Substitutions in a minibinder against an RNA polymerase sigma factor

The target was an RNA polymerase sigma factor from Pseudomonadota, possibly a single domain of it.

Target sequence: MSAAADESDAALATRAAGGDDQAYAALMRRHKASLYSFVRRYIGDPEAALDVLQETFVAAWQAIRRYDGGRPFATWLRAIALNKCRDRGRRLAVRRLVFGATDLDSAEARRQADPQGDAEGELQSAQRFAALDRAIARLPDKLKVPLILTQLEGFSQQAAAEQLGVSVKTIETRIYRARRRLAGELGDLEI

Starting binder sequence: SNKEIKERLRQMVASNQRLLDYLIKNFEASPKIEENFAFVRELLDNEKENLAGDDDPIDEENAADVDYLLRGIRTYLIKALEHLKRQQQ

All structures and binding changes were computed from a model's prediction of each interface, and none was measured.

1. Substituting N to Y at position 46 and K to I at position 79 left predicted binding about level with the starting design. In binder helix 2, N46 had touched target P140 and hydrogen-bonded to target R181 and the R138 backbone. The larger tyrosine instead bonded to target R86 and D141 and lay against K142. In helix 3, I79 kept the contact with target A101 and added L104. New contacts may have offset lost ones, and the starting design remained the current lead.

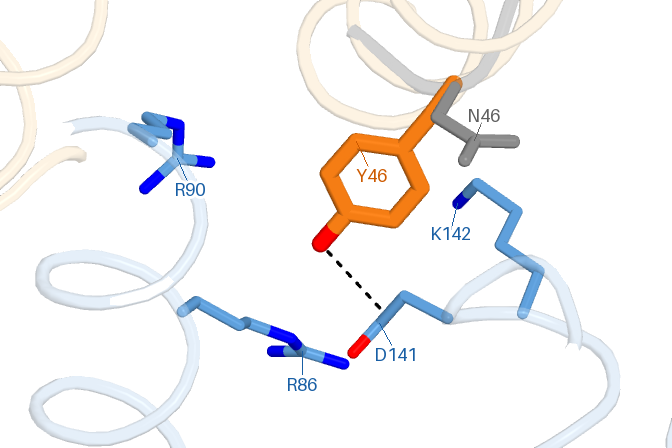
N to Y at position 46 near target R86, D141 and K142, with the old binder overlaid on the new pose (old side chain gray, new orange, target residues blue). These views use one predicted model apiece and draw its polar contacts as dashes; the text follows the consensus of the predictions, so the two can differ.

2. Y to I at position 76 gave a poorer predicted binder. The helix 3 tyrosine had covered target L97, G100 and A101, whereas isoleucine missed G100, and binder I73 also lost contact with target L97. A broad ring probably suited this nonpolar patch better than a short, branched side chain. Y76 was retained.

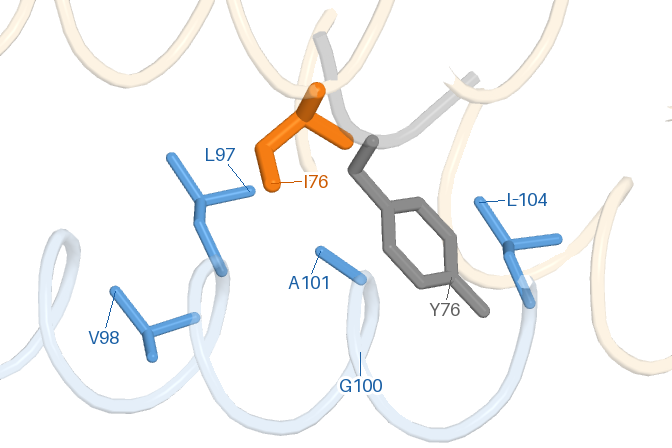
Y to I at position 76, with target L97, G100 and A101.

3. L to F at position 69 and G to A at position 72 made little difference to predicted binding. Both helix 3 positions had only grazed the target. F69 now rested against target R90 and A93, and A72 against target V94, but this added nonpolar contact brought no evident benefit. Neither substitution was kept.

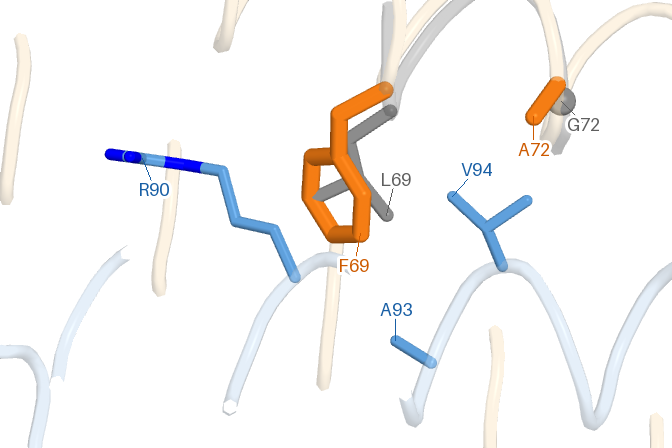
L to F at position 69 and G to A at position 72, with target R90, A93 and V94.

4. N to D at position 62 produced a predicted gain. The helix 3 asparagine had brushed target R90, and aspartate made similarly light contact with target R86 and R90. Its negative charge plausibly complemented these arginines even without close packing. Elsewhere, binder D55 gained a hydrogen bond to target T170. This design became the current lead.

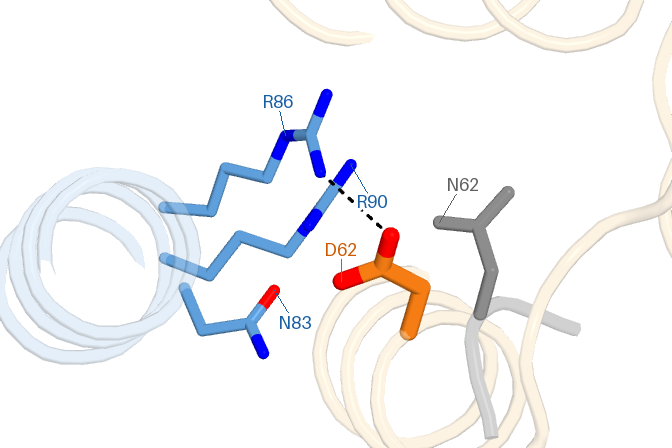
N to D at position 62, with target N83, R86 and R90.

5. A predicted loss followed N to L at position 46 combined with E to Q at position 61. Leucine, whose side chain cannot hydrogen-bond, gave up the links to target R138, P140 and R181 and lay against D141. Binder E49 also lost its contacts with target P140, L143 and R177. Position 61, in helix 3, had no stable partner in either form, making position 46 the likelier cause, although it was not tested alone. Both substitutions were dropped.

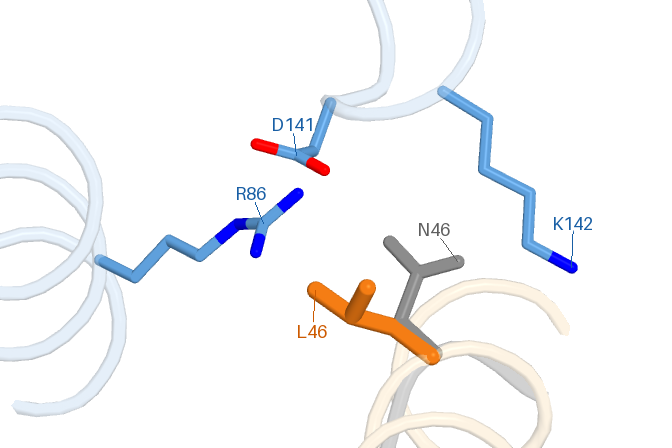
N to L at position 46 near target R86, D141 and K142, with the old binder overlaid on the new pose.

6. With I to L at position 73 and A to Y at position 80, predicted binding was essentially unchanged. In helix 3, L73 met target L97 more loosely than isoleucine had, and Y80 found no lasting partner where alanine had skimmed target L104. Binder N36 and V40 gained contact with target L97, perhaps compensating. The current lead stood.

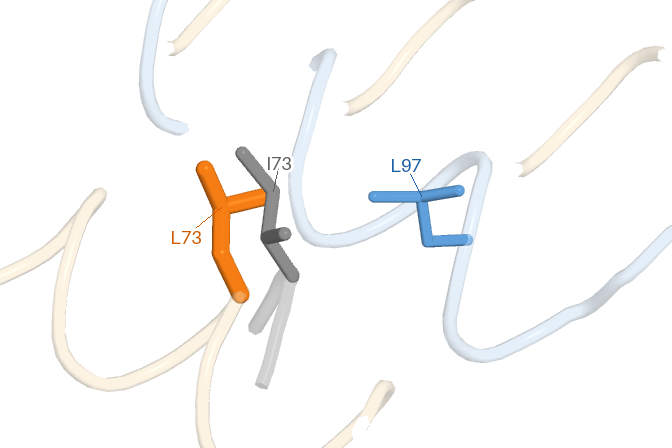
I to L at position 73, with target L97.

7. The design carrying V to L at position 66 was a poorer predicted binder. Valine in helix 3 had sat against target R90, which leucine scarcely reached despite its greater length. Binder E61 and D62 now lay near the like-charged target D87, and binder N46 lost its bond to the target R138 backbone. The loss may therefore have reflected a shift across the interface. The substitution was not adopted here.

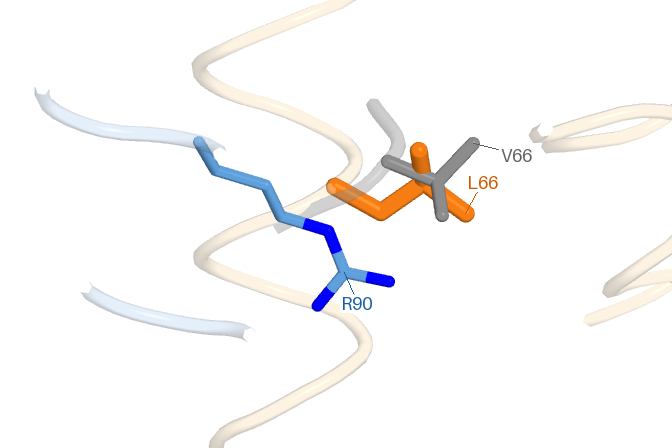
V to L at position 66, with target R90.

8. E to Y at position 42 and D to S at position 65 together made a better predicted binder. In helix 2, glutamate had hardly met target R138, whereas tyrosine lay against it and hydrogen-bonded to its backbone. In helix 3, serine removed a negative charge beside target D87 and bonded to target R90. Either the new contacts or the relief of repulsion could have helped, and their shares were not separated. Both substitutions entered the current lead.

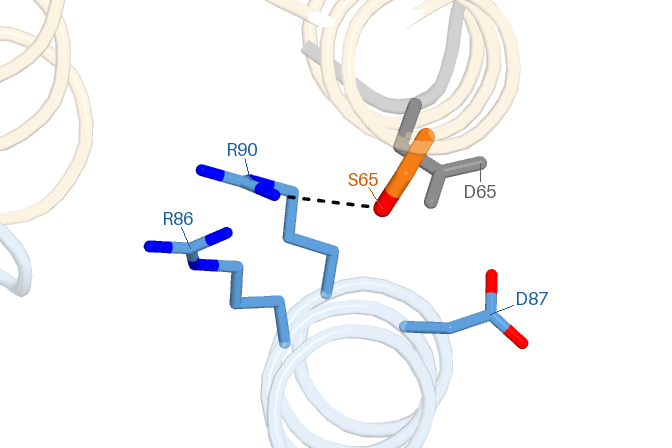
D to S at position 65, with target R86, D87 and R90.

9. N to E at position 46 with G to V at position 72 caused a large predicted loss. E46 still touched target P140 but lost the bond to the R138 backbone, and it brought a negative charge toward the loop beside target D141. V72 added contacts with target V94 and L97 where glycine had made almost none. The charge, the added bulk or both may have been unfavorable, and neither substitution was kept.

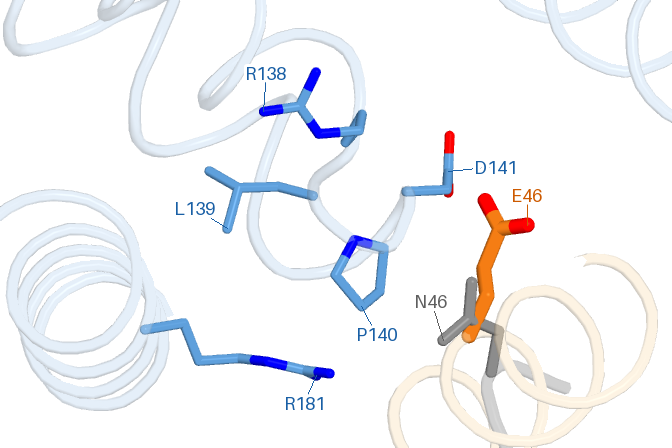
N to E at position 46, with target R138, P140, D141 and R181.

10. Combining L to F at position 43 with Y to I at position 68 gave a far poorer predicted binder. In helix 2, L43 had rested on target A93, and phenylalanine extended to G89. In helix 3, I68 kept target V94 but lost R91. Binder N46 and N50 lost their bonds to the target backbone at R138 and D141, respectively, with N46 switching to D141. The bulkier ring may have displaced helix 2, though its effect was not isolated. The design was set aside.

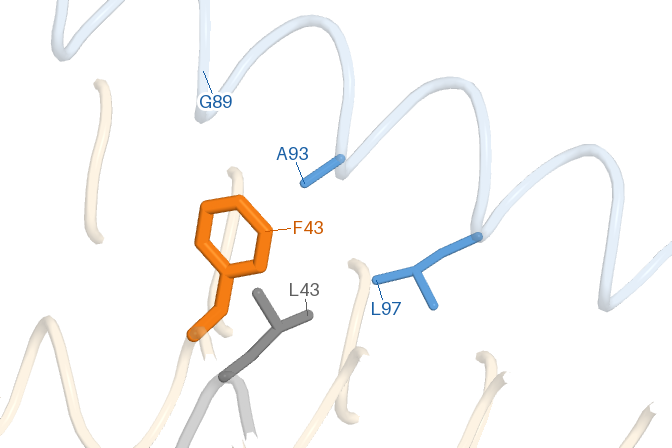
L to F at position 43, with target G89, A93 and L97.

11. Predicted binding held roughly steady after Y to D at position 68 and L to Y at position 69. D68 gave up the contacts with target R91 and V94, while its helix 3 neighbor Y69 kept target R90 and picked up V94. One tyrosine may thus have stood in for the other. The current lead was unchanged.

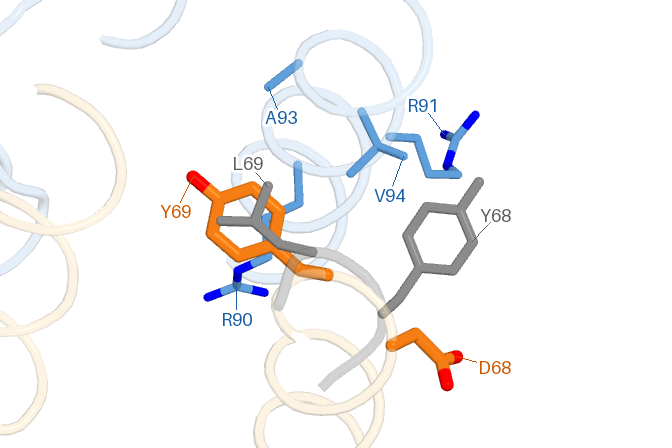
Y to D at position 68 and L to Y at position 69, with target R90, R91 and V94.

12. R to K at position 18 and Y to R at position 42 resulted in a predicted loss. Position 18, in helix 1, made no persistent contact before or after. R42 lost the tyrosine's packing and hydrogen bond with target R138, and binder N46 lost its bond to the same residue. This pointed to position 42, where a positive charge probably matched the target arginine poorly. Both substitutions were discarded.

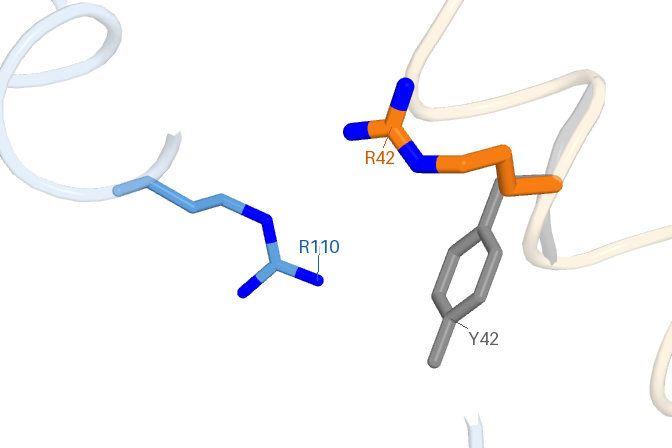
Y to R at position 42, with target R110 and the old binder overlaid on the new pose.

13. The pairing of L to A at position 43 and E to R at position 49 brought a large predicted loss. Alanine no longer reached target A93. Farther along helix 2, R49 still touched target P140, but the salt bridge to target R177 was gone and a positive charge now sat near target R181. Lost packing and repulsion were both plausible causes, and neither substitution was carried forward.

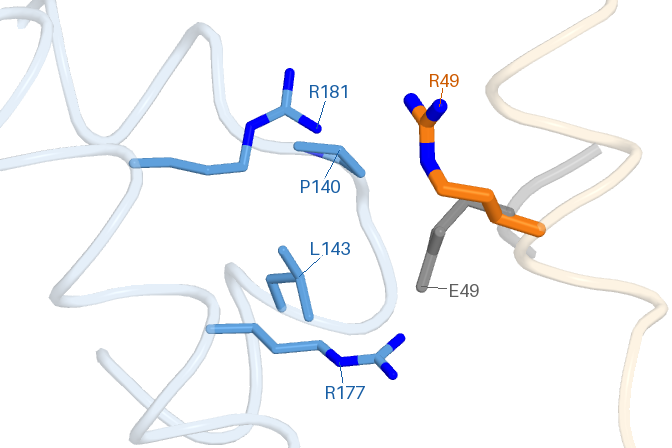
E to R at position 49, with target P140, R177 and R181.

14. L to Y at position 43 and D to L at position 56 yielded a far poorer predicted binder. L43 had contacted target A93, and D56, in a binder loop, had formed a salt bridge with target R174. The variant could not be placed reliably on the target, so no new contacts could explain the result. Excess bulk at position 43 and removal of the loop charge remained possibilities. The current lead was retained.

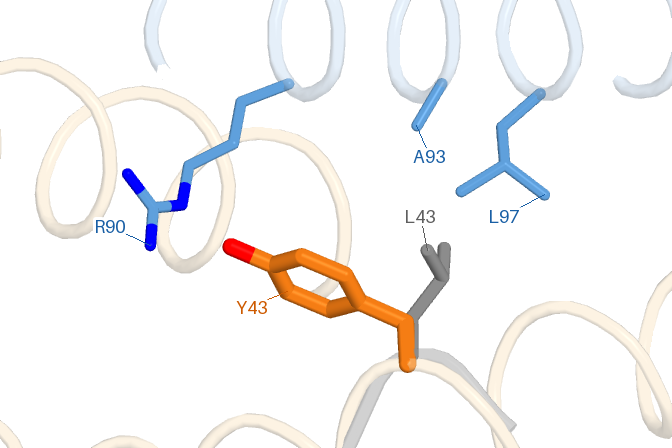
L to Y at position 43 near target R90, A93 and L97, with the variant overlaid on the earlier design's pose.

15. F to E at position 39 was about neutral for predicted binding. The helix 2 phenylalanine had spanned target A93, R96 and L97. Glutamate exchanged that packing for a salt bridge to target R96, while binder E35 lost its own bridge to that residue. The site apparently accepted either chemistry, and F39 stayed.

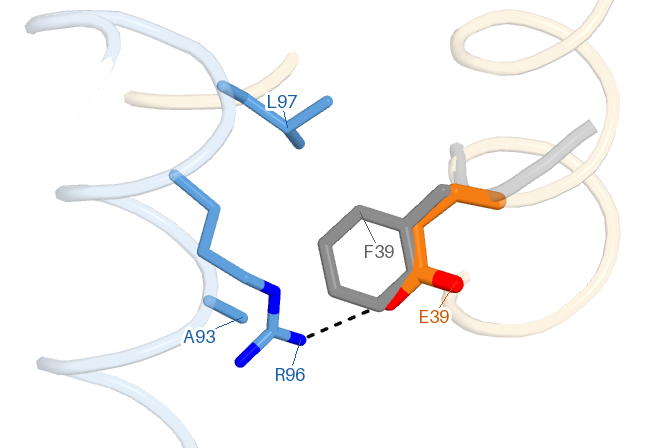
F to E at position 39, with target A93, R96 and L97.

16. E to V at position 49 together with V to L at position 66 gave a predicted gain. V49 lost the salt bridge to target R177 but stayed against P140, whose nonpolar ring may suit valine. L66 maintained contact with target R90, and the backbone of binder D62 gained a hydrogen bond to that arginine. Since L66 alone had been unfavorable in design 7, the gain may have come from V49 or from leucine fitting differently in a binder that now carried Y42 and S65. Both substitutions were kept.

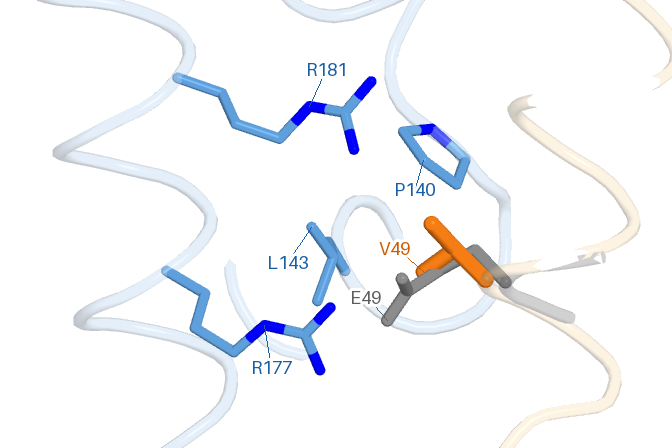
E to V at position 49, with target P140, L143 and R177.

Design 16 was the best overall and a far better predicted binder than the start, with a confidently modelled interface. It carried E to Y at position 42, E to V at position 49, N to D at position 62, D to S at position 65 and V to L at position 66.

Final binder sequence: SNKEIKERLRQMVASNQRLLDYLIKNFEASPKIEENFAFVRYLLDNEKVNLAGDDDPIDEEDAASLDYLLRGIRTYLIKALEHLKRQQQ

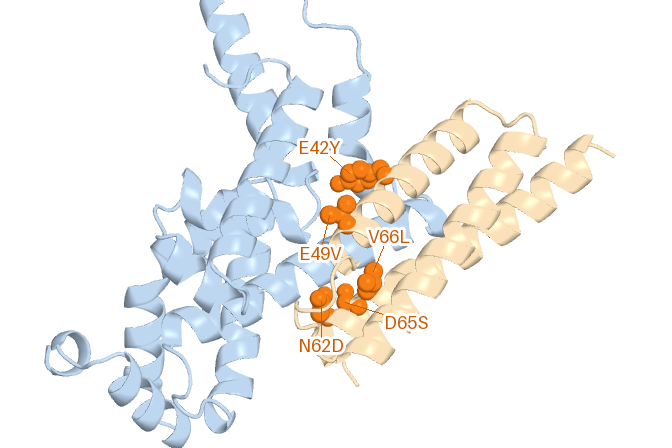
The final complex, with the target pale blue, the binder pale orange and side chains that differ from the start as orange spheres.

The predictions favored a binder that engaged two regions of the target. Along target R138 to K142, they favored an aromatic side chain able to hydrogen-bond at binder position 42, asparagine at 46 and, alongside L66, a small nonpolar residue at 49. Binder N50, never varied, bonded to the target backbone there, and binder D56 paired with target R174.

Along the target helix bearing R86, D87 and R90, the predictions favored careful placement of charge: an acid at binder position 62, which ultimately bridged both arginines, and a small neutral polar residue at 65, beside the aspartate. Binder L43, Y68 and Y76 covered the nonpolar target residues A93, V94 and L97, respectively. Binder position 39 accepted either phenylalanine or glutamate, and moving the tyrosine from 68 to 69 was tolerated.

The predictions disfavored isoleucine in place of the ring at binder position 76, and leucine at 66 when introduced alone. They also argued against alanine or aromatic residues at 43, leucine or glutamate at 46, arginine at 42 or 49, and leucine at 56, although each of these was seen only alongside a second substitution.